The target, from human Toll-like receptor 5 (TLR5): YKYDAYLCFSSKDFTWVQNALLKHLDTQYSDQNRFNLCFEERDFVPGENRIANIQDAIWNSRKIVCLVSRHFLRDGWCLEAFSYAQGRCLSDLNSALIMVVVGSLSQYQLMKHQSIRGFVQKQQYLRWPEDLQDVGWFLHKLSQQI

The starting binder, a nanobody of 122 residues: EVQLVESGGGLVQPGGSLRLSCAASGFTFSDYAMGWFRQAPGQEREFVALISWSGGSTDYSDSAKGRFTISRDNAKNTVYLQMNSLKPEDTGVYFCAAVEYIYTSPSDYDYWGQGTQVTVSS

Structure prediction before any mutation:
């Protein structure tokens, strides 16, 4: 694989993703970080079809990390990427799709969205902590799953 | 339109107390974590306190721990900062800010108030 993980997130979340995740996980942000990550704002080919870039990112990445926020759930491209990545994962025995819930989304609110419902019912997701003291532990858990 | 309006700042002697308030409008307040930041002249804004959208979790800077208490009233769309045992080092402009996700970086915050001046001097 070209990338350890593709980070799929709404562009409205980019500043948070950069500060909370990329600076701690991505090798291009620091040579002490562990992962070669892919994300739209840096790695997508300008002028190419957005769906083609998403599909290429999913196929070229060992893991797919979907950062499911309110903005993610309102973005048809993000939901399409989740469904496409899910189709890749259903054909094999490993879990390549990692779902991370971000923000004040309850399980009831998440269950309203058909694309993610299977993951939500099985509680197959990580949650960005509500307590700042748990962020270090979260990053460790996410790193173990990648 | 989103507005965050701080109040309750002023001049206070060392050891005194102030209570800051921040009234929010134009967004769903209960979906947002709320923070207080402060800025002394010639310095960057620094994190002071953070409260989660439910009020169930709070965090403080090292300088604020034990002296400051953040709270919120989701029915009134208001966040508060109770500041006790104030020191001259606490002098600065205090800003209320809103963010959907818990983190301390100022660049993560979506909305900011204009600030209220707190001056601690004898």
């Amino acid at each position: 694989y070209k990338y350890d993980a593709y980070l799929c997130f709404s562009s409205k979340d980019f500043t948070w993703v950069q500060n909370a995740l990329l600076k701690h996980l991505d090798t291009q942000y620091s040579d002490q970080n562990r992962f070669n990550l892919c994300f739209e704002e840096r790695d997508f080919v300008p002028g190419e079809n957005r769906i083609a870039n998403i599909q290429d990112a999913i196929w070229n990445s060992r893991k797919i990390v979907c950062l499911v926020s309110r903005h993610f759930l309102r973005d048809g491209w993000c939901l399409e990427a989740f469904s496409y990545a899910q189709g890749r994962c259903l054909s094999d025995l490993n879990s390549a799709l990692i779902m991370v819930v971000v923000g004040s989304l309850s399980q009831y609110q998440l269950m309203k969205h058909q694309s993610i419902r299977g993951f939500v019912q099985k509680q197959q997701y990580l949650r960005w902590p509500e307590d700042l003291q748990d962020v270090g532990w979260f990053l460790h858990k996410l790193s173990q799953q990648i | 339109e989103v507005q965050l309006v701080e109040s309750g700042g002023g001049l206070v002697q060392p050891g005194g107390s102030l209570r800051l308030s921040c009234a929010a409008s134009g967004f769903t307040f209960s979906d947002y974590a709320m923070g207080w930041f402060r800025q002394a002249p010639g310095q960057e804004r620094e994190f002071v306190a953070l409260i989660s959208w439910s009020g169930g979790s709070t965090d403080y800077s090292d300088s604020a721990k034990g002296r400051f208490t953040i709270s919120r009233d989701n029915a009134k769309n208001t966040v508060y900062l109770q500041m006790n045992s104030l020191k001259p080092e606490d002098t600065g402009v205090y800003f209320c800010a809103a963010v959907e996700y818990i983190y301390t970086s100022p660049s993560d915050y979506d909305y900011w108030g204009q600030g209220t001046q707190v001056t601690v001097s004898s």

Residues are numbered sequentially along each chain, not by an antibody scheme. Every structure and effect described here was computed rather than measured.

The site on TLR5 combined helical residues, including Asp13, Trp16, Asn19, Ala20 and Arg70, with a loop at Val102 to Ser104 and a stretch from Trp128 to Gln133. In the binder's CDR3 loop, Tyr101, Ile102 and Tyr103 reached across these segments. CDR2 faced the target's acidic Glu130 and Asp131, while Asp31 in CDR1 formed a salt bridge with target Arg70.

Step 1 changed binder serine 57 to tyrosine, aspartate 59 to isoleucine, serine 105 to glutamine and aspartate 108 to serine. The first two had sat by target Asp131, Ser105 had grazed target Asn19, and Asp108 had hydrogen-bonded to it. The predicted binding outlook was negative. Although a like-charge pairing with Asp131 disappeared, so did the bond from position 108 and those from binder Ser52 and Ser54 to target Glu130. These losses may have outweighed the wider packing of Tyr57.

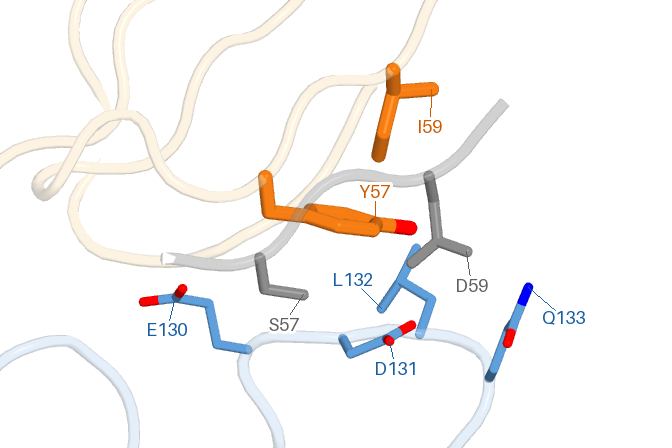
Serine 57 to tyrosine and aspartate 59 to isoleucine, with old side chains gray, new ones orange and target Glu130 to Gln133 blue. The close-ups each come from a single predicted structure, whose polar contacts are dashed; the text goes by what most predictions agree on, which may be fewer bonds.

Step 2 changed tyrosine 101 to serine, tyrosine 103 to tryptophan, threonine 104 to methionine and aspartate 108 to leucine. The tyrosines had covered a target patch including Asp13, Trp16 and Ala20, while the others met Leu132 and Asn19. According to the model, the set likely diminished binding greatly. The binder could not be placed reliably, perhaps because serine could not replace a broadly packed ring.

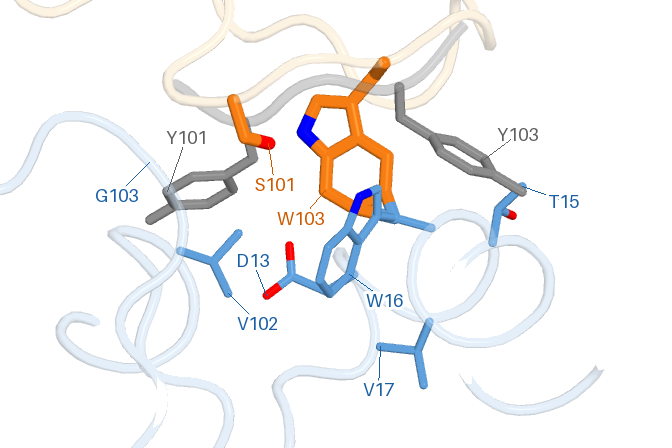
Tyrosine 101 to serine and tyrosine 103 to tryptophan near target Asp13 and Trp16, with the old binder overlaid on the new pose.

Step 3 changed threonine 104 to proline, serine 105 to threonine, proline 106 to serine and aspartate 108 to glutamate. Their main contacts had been Thr104 with target Leu132 and Asp108 with target Asn19. With these substitutions, affinity was expected to rise slightly, and the variant became the running best. Pro104 rested against target His24 and Val135, a possible source of the gain, and Glu108 preserved the bond to Asn19.

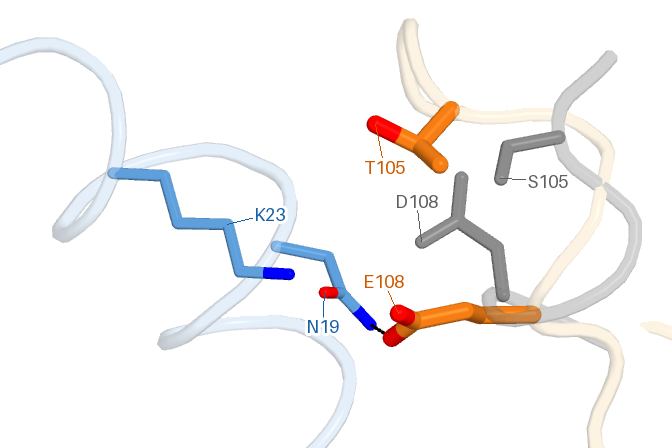
Aspartate 108 to glutamate and serine 105 to threonine near target Asn19 and Lys23, with the old binder overlaid on the new pose.

Step 4 changed tryptophan 53 to leucine, serine 57 to asparagine and isoleucine 102 to tryptophan. Trp53 had covered target Gly103, Ser104 and Glu130, Ser57 had touched Asp131, and Ile102 had leaned on Leu132. The variant's predicted affinity fell sharply. No dependable pose emerged, so lost aromatic surface at 53 and crowding at 102 were only possible explanations.

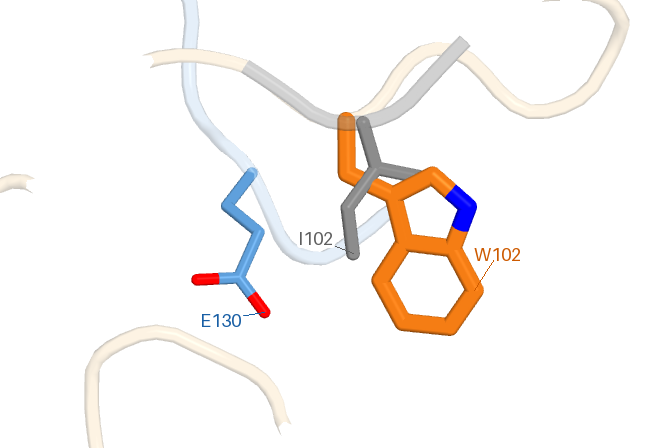
Isoleucine 102 to tryptophan near target Glu130, with the old binder overlaid on the new pose.

Step 5 changed serine 52 to histidine and isoleucine 102 to tyrosine. Ser52 had hydrogen-bonded to target Glu130, and the backbone of Ile102 to target Trp128. Modelled affinity dropped far below that of the running best. The binder's placement was again uncertain. Both substitutions introduced rings where there may have been little room.

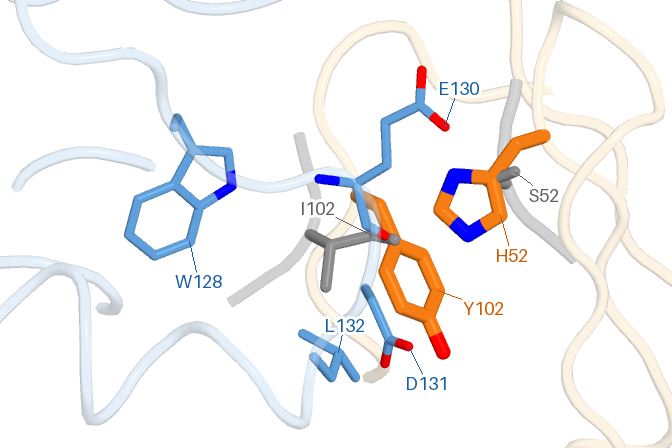
Serine 52 to histidine and isoleucine 102 to tyrosine near target Trp128, Glu130 and Leu132.

Step 6 changed proline 104 to aspartate, threonine 105 to serine and serine 107 to glycine. Only Pro104 had made steady contacts, with target His24 and Val135. The predicted binding outlook was strongly positive, and all three were carried forward. The new residues hardly met the target, but binder Ser54 gained a backbone hydrogen bond with Glu130, Tyr103 bonded to Asn19, and Glu108 settled against Thr15. Removing a proline and adding a glycine may have freed the loop to seat its neighbours better.

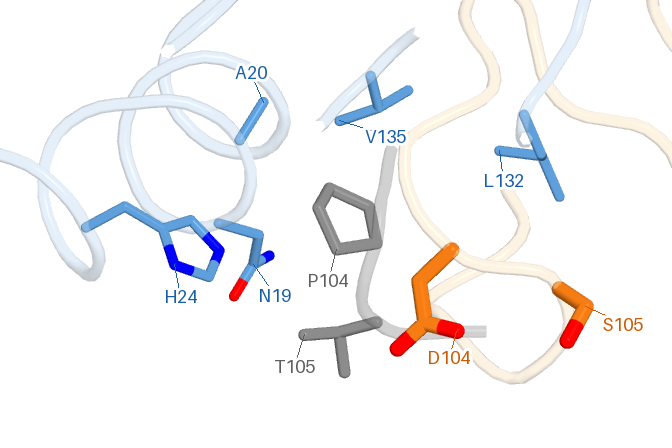
Proline 104 to aspartate and threonine 105 to serine near target His24, Leu132 and Val135.

Step 7 changed valine 99 to proline and glutamate 108 to threonine. Val99 had made no lasting target contact, while Glu108 had lain against Thr15. By the model's account, the pair likely weakened binding severely. There was no trustworthy pose to inspect, but proline restricts the backbone and might have distorted the base of CDR3.

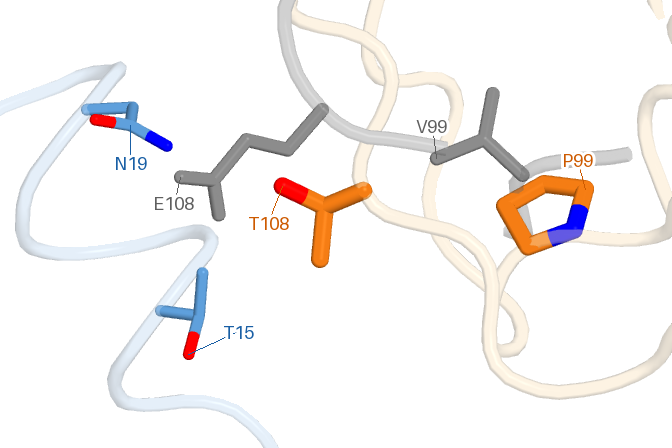
Valine 99 to proline and glutamate 108 to threonine, with target Thr15 and Asn19.

Step 8 changed alanine 98 to arginine and glutamate 108 to threonine. Of the old residues, only Glu108 had steadily touched the target, at Thr15. With this pair, affinity was expected to fall steeply. Thr108 kept that contact, Arg98 made none, and binder Ser54 lost its backbone bond with Glu130. The contacts did not explain so large a drop.

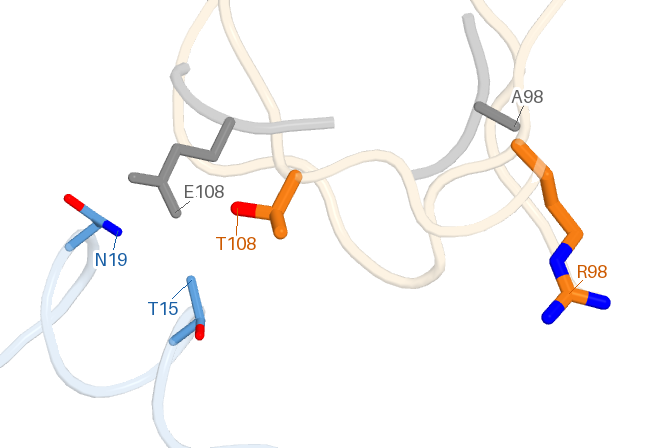
Alanine 98 to arginine and glutamate 108 to threonine, with target Thr15 and Asn19.

Step 9 changed isoleucine 102 to arginine and glutamate 108 to threonine, replacing residues that had touched target Leu132 and Thr15. The variant's computed affinity decreased. Arg102 kept isoleucine's contacts, but Thr108 only brushed Thr15, binder Glu100 lost a salt bridge to Arg70, and Tyr103 lost its bond to Asn19. The loop may have shifted. Thr108 was common to three losses, which made it suspect without isolating it.

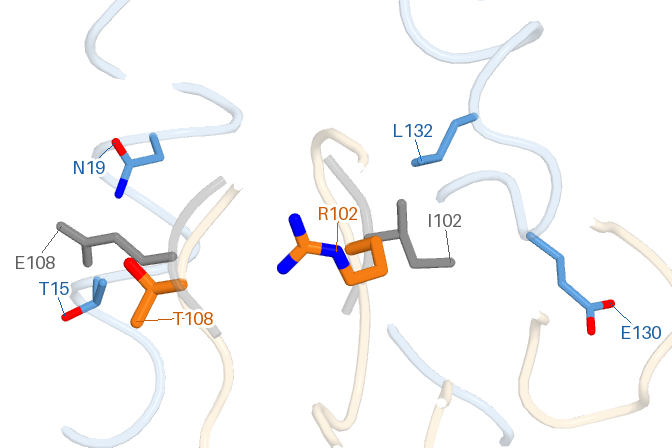
Isoleucine 102 to arginine and glutamate 108 to threonine near target Thr15, Asn19, Glu130 and Leu132.

Step 10 changed tryptophan 53 to tyrosine, aspartate 59 to leucine, tyrosine 101 to phenylalanine and tyrosine 103 to tryptophan. Trp53 had met target Ser104 and Glu130, Asp59 had skimmed Leu132, and the tyrosines had flanked Trp16 while bonding to Asp13 and Asn19. Predicted affinity roughly matched the running best, which was retained. Both tyrosine bonds vanished, but the new rings packed more widely and Tyr53 bonded to the backbone of target Gly103. Gains and losses plausibly cancelled.

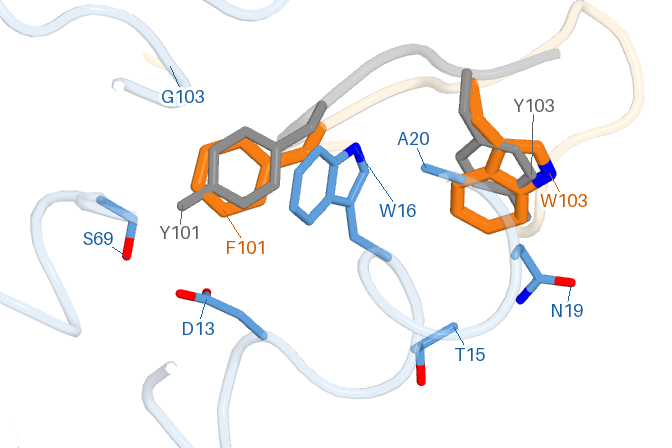
Tyrosine 101 to phenylalanine and tyrosine 103 to tryptophan near target Asp13, Trp16 and Asn19.

Step 11 changed alanine 33 to tyrosine, aspartate 59 to phenylalanine, serine 105 to alanine, serine 106 to glutamate and glycine 107 to glutamine. Only Asp59 and Ser105 had reached the target, both faintly at Leu132. The modelled binding outlook was positive, and this became the running best. Tyr33 lay against target Glu130 and hydrogen-bonded to its backbone, while Phe59 met Gln133. The rings probably filled underused space, though the credit could not be divided.

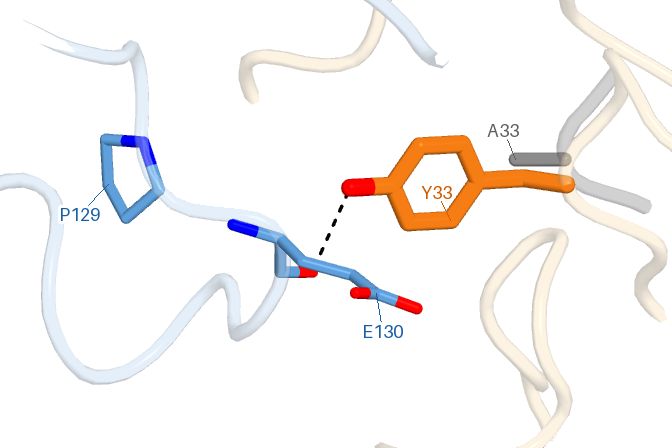
Alanine 33 to tyrosine beside target Pro129 and Glu130.

Step 12 changed only tyrosine 33 to methionine, replacing the ring that had engaged target Glu130. The model indicated that this likely diminished binding. Methionine still touched Glu130 but had no hydroxyl for the backbone bond, and the link from binder Ser57 to Asp131 also lapsed. This suggested that tyrosine supplied more than bulk.

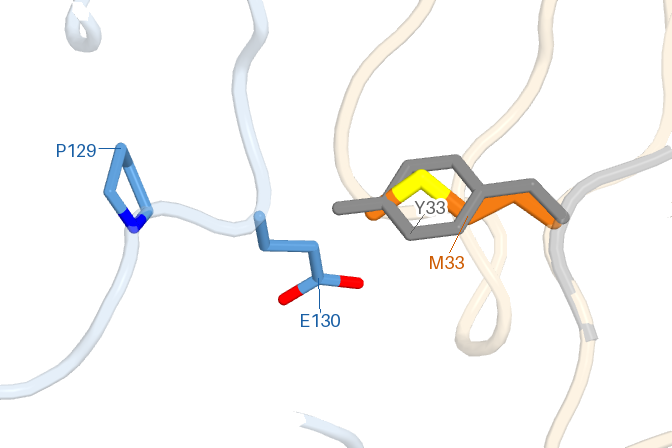
Tyrosine 33 to methionine beside target Pro129 and Glu130.

Step 13 changed serine 57 to arginine and phenylalanine 59 to leucine. Ser57 had hydrogen-bonded to target Asp131, and Phe59 had rested on Gln133. With these substitutions, affinity was expected to stay about level, and the running best stood. Leu59 still reached Gln133, while Arg57 lay along Glu130 and Asp131, where its positive charge may have offset the lost bond.

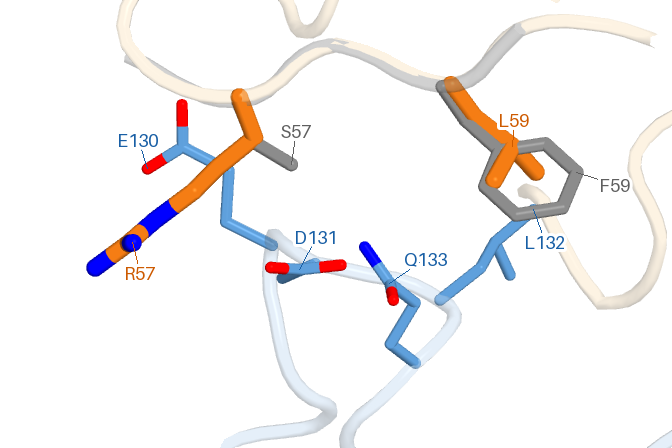
Serine 57 to arginine and phenylalanine 59 to leucine near target Glu130 to Gln133.

Step 14 changed only tryptophan 53 to glutamine, removing a ring that had spanned target Gly103, Ser104 and Glu130. The variant's predicted affinity decreased. Gln53 reached only Ser104, and binder Asp31, Ser54 and Ser57 lost hydrogen bonds. The broad ring probably both covered the target loop and steadied its own neighbours.

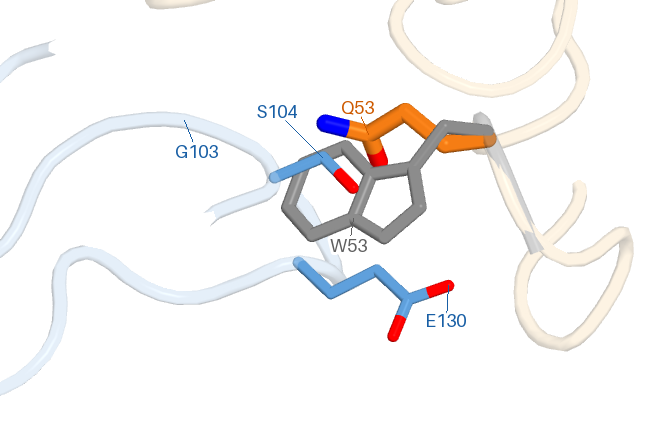
Tryptophan 53 to glutamine near target Gly103, Ser104 and Glu130.

The best design overall came from step 11, built on steps 3 and 6, and was predicted to bind far better than the start: EVQLVESGGGLVQPGGSLRLSCAASGFTFSDYYMGWFRQAPGQEREFVALISWSGGSTFYSDSAKGRFTISRDNAKNTVYLQMNSLKPEDTGVYFCAAVEYIYDAEQEYDYWGQGTQVTVSS

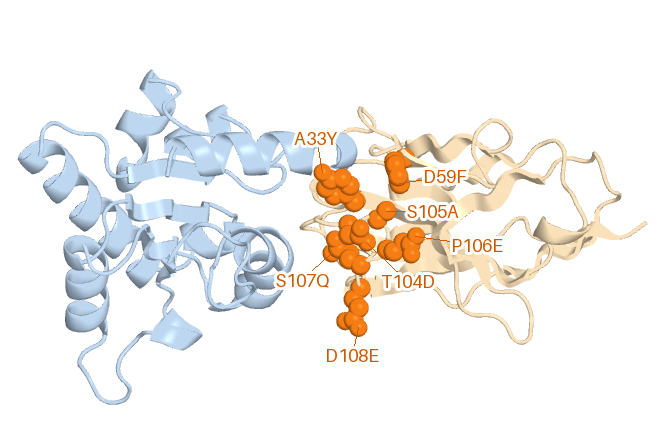
The final complex, with the target pale blue, the binder pale orange and side chains that differ from the start as orange spheres.

The predictions favored an interface carried by binder positions 101 to 103, with aromatic rings facing target Trp16, Asn19 and Ala20, and an isoleucine between them against Leu132. Around target Glu130 they favored tyrosine at 33 and an aromatic at 53, the only positions tested singly, along with small hydrogen-bonding serines at 52 and 54. Acidic residues at 31 and 100 paired with target Arg70, though neither was varied. Positions 57 and 59 appeared more tolerant, accepting arginine and leucine together.

The clearest things to avoid were methionine at 33 and glutamine at 53. On the weaker evidence of combined substitutions, the predictions also disfavored bulkier residues at 52 and 102, serine at 101, arginine at 98, proline at 99 and loss of the acidic side chain at 108.